The target is an S-adenosyl-L-methionine methyltransferase from Pseudomonadota: MSRLDSAIRRLEAQRACLDVACTAVAAVPGVILEAGLGNGRTYDHLRSRLPGREIFVFDRQVDAHPDCIPDAAHLFLGDLFDRLPDAIARLGRTAALIHSDIGTGEPGRNACVAAALAPLYARLLVPGGVLASDQAMPAATWTALPLPAGVPTGRYFLYRAGD

The starting design is an 81-residue minibinder: MSDLLDRFADADLSDEELLRALREAYAEVNGGRPPRIPREQQLELARVFARNPDDISEEEFRRLLRGALIGEEELARRARR

Computed backbone of the complex, before any changes:
């Protein structure tokens, strides 16, 4: 398997999981939170699948294509562990969908970061809301959703918040 | 003087010892009362730190802990900004 083949499989898994998440929250009122803008691909995908939904984006820096950068009112620029508390204070429990794309090449560190993000996301998700994550984020009140066909266990994670 | 992470590195810690270590670490880094999050979620956080003791620095651990267990007084302060 080439590095190109691996990248394509990763993007296909990500798109498939985001499509399931968007379907799962189609009737759930609330905003979308995109933690990790990157080059803007998943932000762009979310706005195409849920047109009219307000999307707030979190990133330490803005490196995305100009067409994939939200306006300043929808951008939480800085460290997630500062900006997510700011979002809790400003938005409260209003997120129907959170997409968390935080992984680096350091799996143990990724696990610690993900575990620390989970309680912050829990304060933002509405009942019945969905978290789509590149990292496992076990929480007692969240139910794991089935992954779509062709997505291996451990590649991506889908959770629904309880009521 | 020991790092707070060292309290989690003992492979033999019980659930109650893990939870106590987390709550003591939070009290040291924030000085405030922790928010009301479920005991099971606090314990899961402590377990992840215990399983990955060499994967984050002490400075990063303190930052993660401050964020994860952010208290109501601090949230109210941010709401006023």
């Amino acid at each position: 398997m080439s590095r190109l083949d691996s990248a394509i499989r990763r993007l296909e898994a990500q798109r498939a999981c985001l499509d399931v998440a968007c379907t799962a929250v189609a009737a759930v009122p609330g905003v979308i939170l995109e933690a990790g803008l990157g080059n803007g691909r998943t932000y762009d995908h979310l706005r195409s699948r849920l047109p009219g939904r307000e999307i707030f984006v979190f990133d330490r820096q803005v490196d995305a294509h100009p067409d994939c950068i939200p306006d300043a009112a929808h951008l939480f620029l800085g460290d997630l562990f500062d900006r997510l508390p700011d979002a809790i204070a400003r938005l409260g429990r209003t997120a129907a969908l959170i997409h968390s794309d935080i992984g680096t090449g350091e799996p143990g560190r990724n696990a610690c970061v993900a575990a620390a993000l989970a309680p912050l996301y829990a304060r933002l998700l509405v009942p019945g809301g969905v978290l789509a994550s590149d990292q496992a984020m076990p929480a007692a009140t969240w139910t794991a959703l089935p992954l779509p066909a062709g997505v291996p266990t451990g590649r991506y994670f889908l959770y629904r918040a309880g009521d | 003087m020991s790092d707070l992470l060292d309290r989690f590195a003992d492979a033999d810690l019980s659930d109650e010892e893990l939870l106590r270590a987390l709550r003591e670490a939070y009290a040291e880094v924030n000085g405030g009362r922790p928010p009301r999050i479920p005991r099971e979620q606090q314990l899961e956080l402590a377990r992840v730190f215990a399983r990955n003791p060499d994967d984050i620095s002490e400075e990063e651990f303190r930052r993660l802990l401050r964020g994860a267990l952010i208290g109501e007084e601090e949230l109210a302060r941010r709401a006023r900004r």

The site is largely helical. Target residues Phe81, Pro85, Cys112, Ala115, Ala116 and Pro119 form a nonpolar surface, bordered by Asp79, Asp82, Asp86, Arg109 and Arg123. The binder meets it mainly with its third and fourth helices. Every structure and outcome here comes from computation rather than experiment. Each variant is compared with its parent, the best design so far.

Does changing binder glutamate 40 to leucine and leucine 75 to tyrosine reduce affinity? Yes, predicted affinity falls sharply. In the third helix, Leu40 gains contact with target Ala140. In the fourth, Tyr75 keeps target Pro85 but loses Ile88. A hydrogen bond to target Arg123 and a salt bridge to Asp82 also disappear, perhaps because the larger ring displaces the helix.

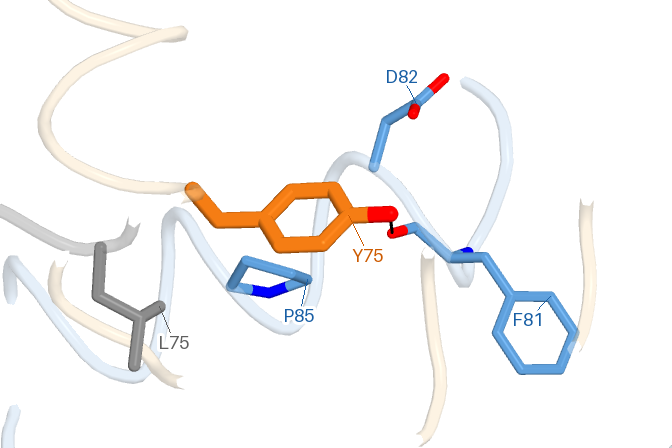
Leucine 75 to tyrosine, old side chain gray and new orange, with target Phe81, Asp82 and Pro85 in blue. In every panel, a dashed line is a polar contact in that particular model; the discussion ignores those that don't recur across predictions.

What happens to engagement on changing arginine 78 to glutamine and arginine 81 to glutamine? It is predicted to be much weaker. Near the binder's end, both arginines pair with target Asp86, and Arg78 also with Asp82. Neutral glutamine cannot form salt bridges, and Gln78 instead hydrogen-bonds to target Trp142, suggesting a shifted pose.

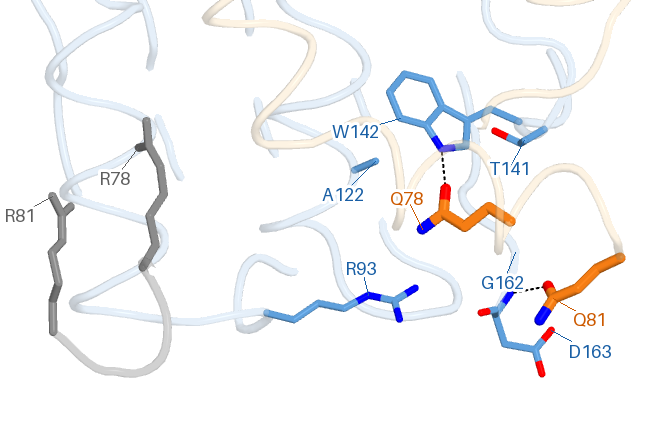
Arginines 78 and 81 to glutamine, with target Arg93, Trp142 and Asp163.

Would you expect isoleucine 56 to phenylalanine, with arginine 78 to phenylalanine, to help? No, the pair is expected to hinder binding severely. The parent's loop residue Ile56 rests against target Arg109 and Cys112. The variant cannot be placed reliably, so its contacts are unknown, though phenylalanine cannot replace Arg78's salt bridges.

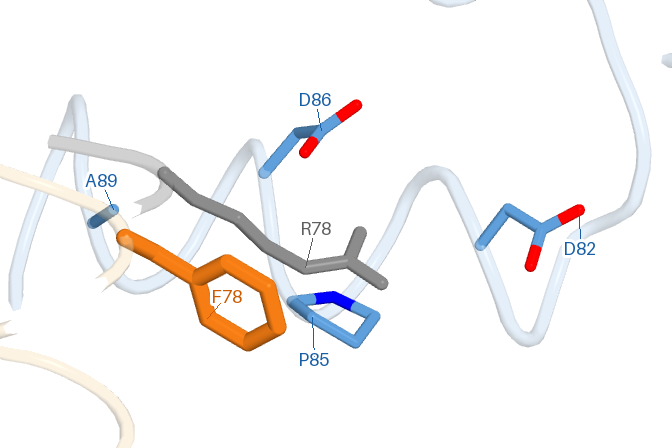
Arginine 78 to phenylalanine, with target Asp82, Pro85, Asp86 and Ala89.

Is glutamine 41 to histidine, with glutamate 44 to arginine, favourable for binding? No, it is modelled as highly unfavourable. These third-helix positions originally touch target Pro119 and Pro138, respectively. A rigid ring or reversed charge may fit poorly, but no dependable pose shows the cause.

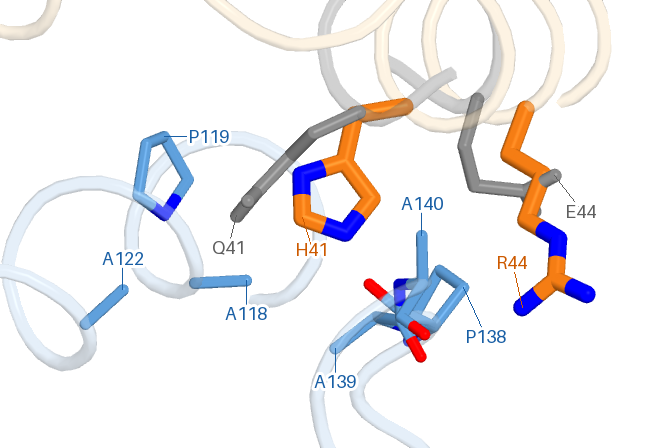
Glutamine 41 to histidine and glutamate 44 to arginine, with target Pro119, Pro138 and Ala139.

Does changing glycine 67 to serine and alanine 68 to isoleucine reduce affinity? No, it raises predicted affinity, and this variant becomes the parent. In the fourth helix, glycine only grazes target Phe81, whereas serine lies against it and hydrogen-bonds to its backbone. Isoleucine keeps alanine's contact with target Ala116 and reaches Pro119. Both plausibly fill spare room, though their contributions cannot be separated. Elsewhere, binder Glu74 and Leu75 gain contacts while Glu60 and Leu64 lose some.

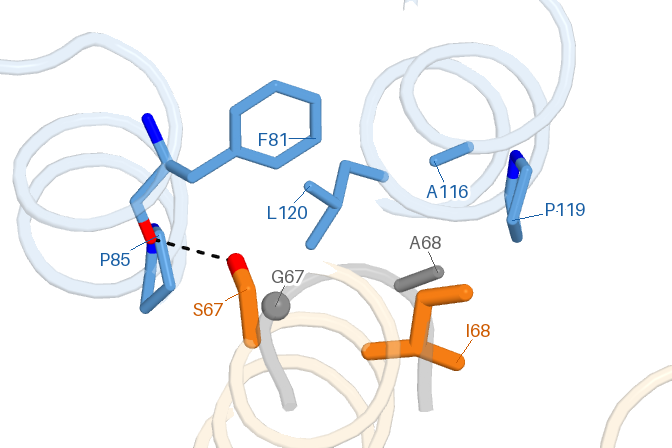
Glycine 67 to serine and alanine 68 to isoleucine, with target Phe81, Ala116 and Pro119.

What would you predict for leucine 45 to isoleucine with isoleucine 68 to arginine? Much weaker engagement is expected. The parent's Leu45 touches target Ala115, and Ile68 covers target Ala116 and Pro119. The new arrangement is uncertain, but burying a charge on that nonpolar patch could be costly, as could branching near the helix backbone at 45.

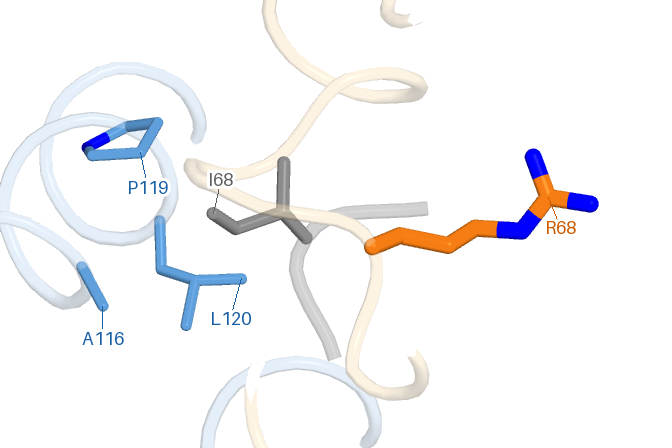
Isoleucine 68 to arginine, overlaid on the parent's pose, with target Ala116, Pro119 and Leu120.

Should aspartate 55 to tryptophan and glutamate 74 to methionine help the binder engage? No, predicted engagement suffers greatly. In the parent, loop residue Asp55 meets target Gly108 and Arg109, while Glu74 meets target Ile88 and Ala89. Replacing a small acid beside an arginine with a bulky ring may hurt, but there is no trustworthy pose to check.

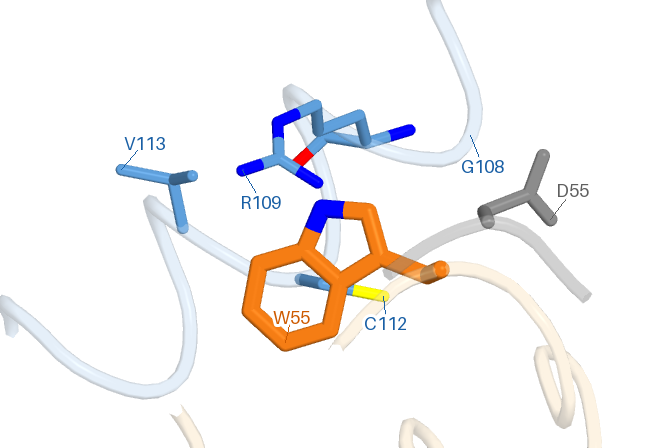
Aspartate 55 to tryptophan, with target Gly108, Arg109 and Cys112.

Could you say whether glutamate 44 to glutamine, with arginine 63 to tyrosine, is favourable? It is computed to be strongly unfavourable. The parent's Glu44 hydrogen-bonds to the backbone of target Ala139, and fourth-helix Arg63 pairs with target Asp79 and Asp82. The new contacts are unresolved, but tyrosine lacks the charge those salt bridges need.

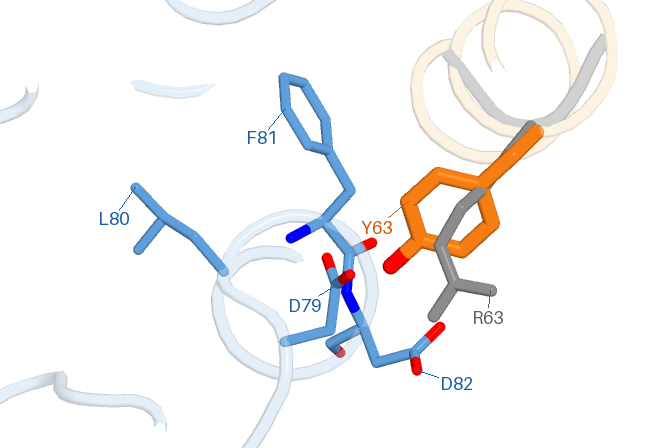
Arginine 63 to tyrosine, overlaid on the parent's pose, with target Asp79, Phe81 and Asp82.

Do isoleucine 56 to glutamate and glutamate 72 to tryptophan reduce affinity? Yes, the predicted drop is large. One puts a charge where the parent touches target Cys112, and the other removes the fourth-helix acid paired with target Arg123. Either could matter, though the variant's placement is too uncertain to tell.

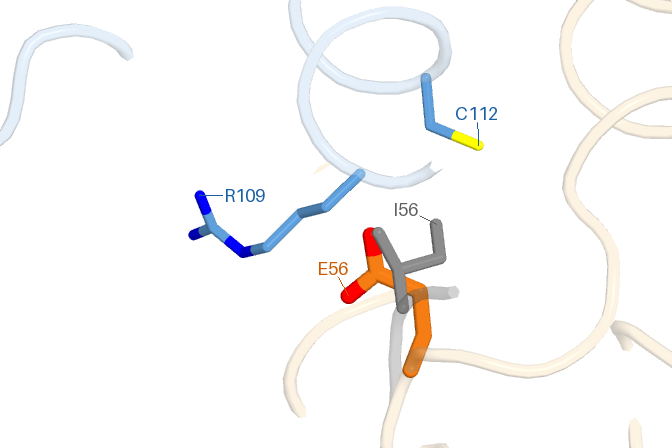
Isoleucine 56 to glutamate, overlaid on the parent's pose, with target Arg109 and Cys112.

How does engagement respond to serine 67 to valine and glutamate 74 to isoleucine? It is predicted to weaken. Val67 keeps target Phe81 and adds Pro85 and Leu120, while Ile74 adds target Pro85 to Ile88 and Ala89. Valine has no hydroxyl, however, and the extra nonpolar contact may not repay losing serine's hydrogen bond.

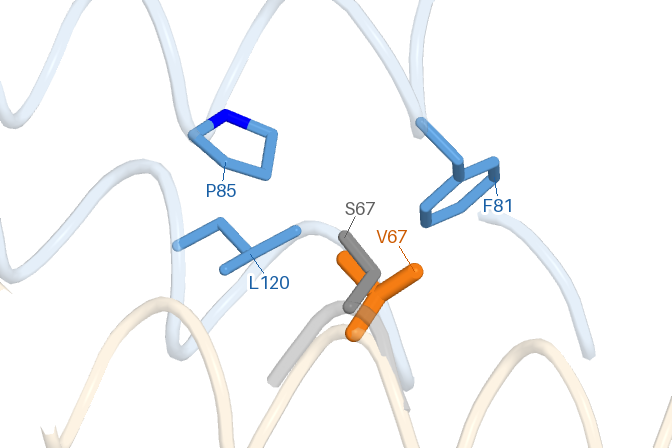
Serine 67 to valine, with target Phe81, Pro85 and Leu120.

Would you expect glutamate 40 to isoleucine and glutamine 41 to valine to help? No, modelled binding is far poorer. The parent's Glu40 touches target Ala140, and Gln41 touches target Pro119 and Ala139. Both replacements branch near the backbone, which may unsettle the third helix, although no reliable pose supports an explanation.

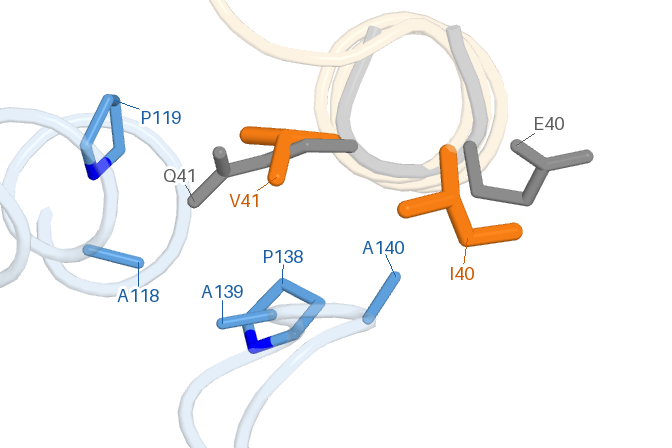
Glutamate 40 to isoleucine and glutamine 41 to valine, overlaid on the parent's pose, with target Pro119, Ala139 and Ala140.

Is isoleucine 37 to leucine, with arginine 78 to alanine, a favourable change? No, the prediction is very unfavourable. Loop position 37 touches target Pro119 either way. In this parent, Arg78 hydrogen-bonds to the backbones of target Ala89 and Arg90, whereas short alanine makes no lasting contact. That loss is a plausible cause, though it is not tested alone.

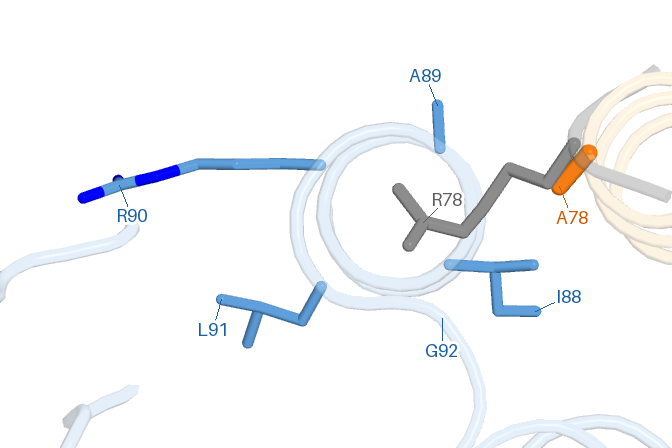
Arginine 78 to alanine, with target Ala89, Arg90 and Gly92.

Does changing glutamate 40 to phenylalanine and arginine 81 to tyrosine reduce affinity? Yes, computed affinity falls steeply. Phe40 adds target Ala139 to Ala140, while the binder's last residue loses its faint touch on target Ala89. Binder Gln41, Glu74 and Arg78 also lose contacts, which may outweigh what the ring adds.

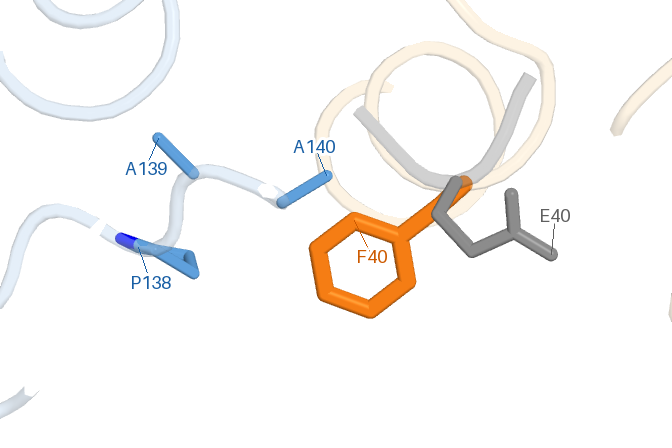
Glutamate 40 to phenylalanine, with target Pro138, Ala139 and Ala140.

What follows from valine 48 to tyrosine and phenylalanine 49 to leucine? Engagement is expected to be far weaker. In the parent's third helix, Val48 nestles against target Ala111, Cys112 and Ala115, and Phe49 touches the same cysteine. Tyrosine may be too large for this close approach, but the variant's contacts remain undetermined.

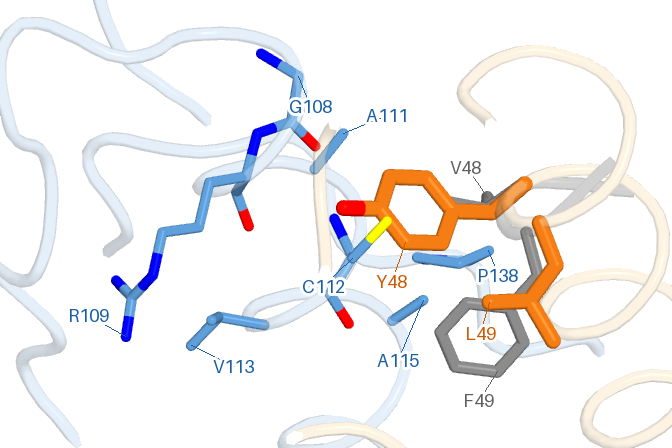
Valine 48 to tyrosine and phenylalanine 49 to leucine, overlaid on the parent's pose, with target Ala111, Cys112 and Ala115.

Would you expect leucine 64 to methionine and isoleucine 70 to arginine to help? Yes, they are predicted to help, and both are kept. In the fourth helix, flexible Met64 retains target Phe81 and Ala116 and also reaches Val113. Arg70 preserves isoleucine's contact with target Pro85, adding a salt bridge to Asp86 and a hydrogen bond to the backbone of Asp82. Its nonpolar stem and charged tip seem suited to this boundary, though either edit could drive the gain.

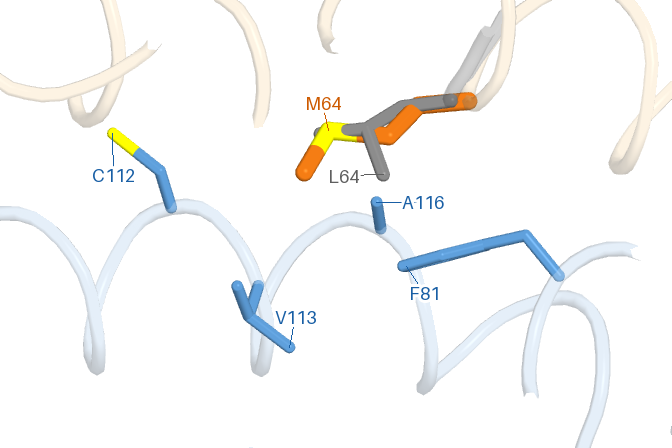
Leucine 64 to methionine, with target Phe81, Val113 and Ala116.

The best design overall carries Met64, Ser67, Ile68 and Arg70, and has a confidently modelled interface: MSDLLDRFADADLSDEELLRALREAYAEVNGGRPPRIPREQQLELARVFARNPDDISEEEFRRMLRSILRGEEELARRARR

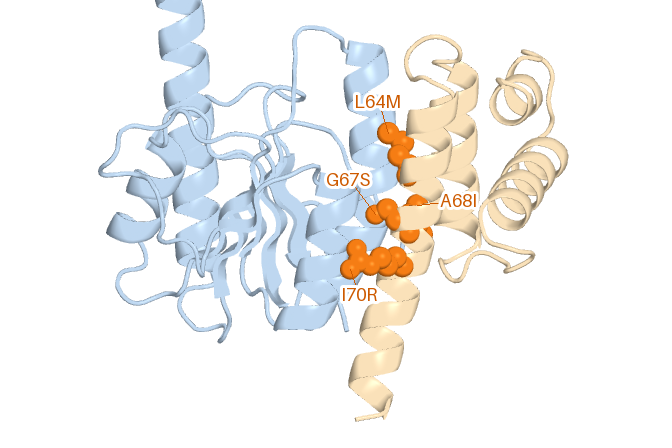
The final complex, with the target pale blue, the binder pale orange and side chains that differ from the start as orange spheres.

What does this target want from a binder? The predictions favour a nonpolar centre, with binder Leu45, Val48, Phe49, Ile56, Met64 and Ile68 along the target helix from Ala111 to Pro119. Around it they favour matched polar groups: a small hydroxyl at 67 for the backbone of target Phe81, arginine at 70 for target Asp86, acids at 60 and 72 for target Arg109 and Arg123, and arginines retained at 63 and 78.

Because the edits come in pairs, advice on any single position is an inference. The predictions argue against charge at 56 or 68, large rings at 48, 55, 56 or 75, and nonpolar replacements at 40 or 74. They also discourage trading a hydrogen bond or salt bridge for extra nonpolar bulk.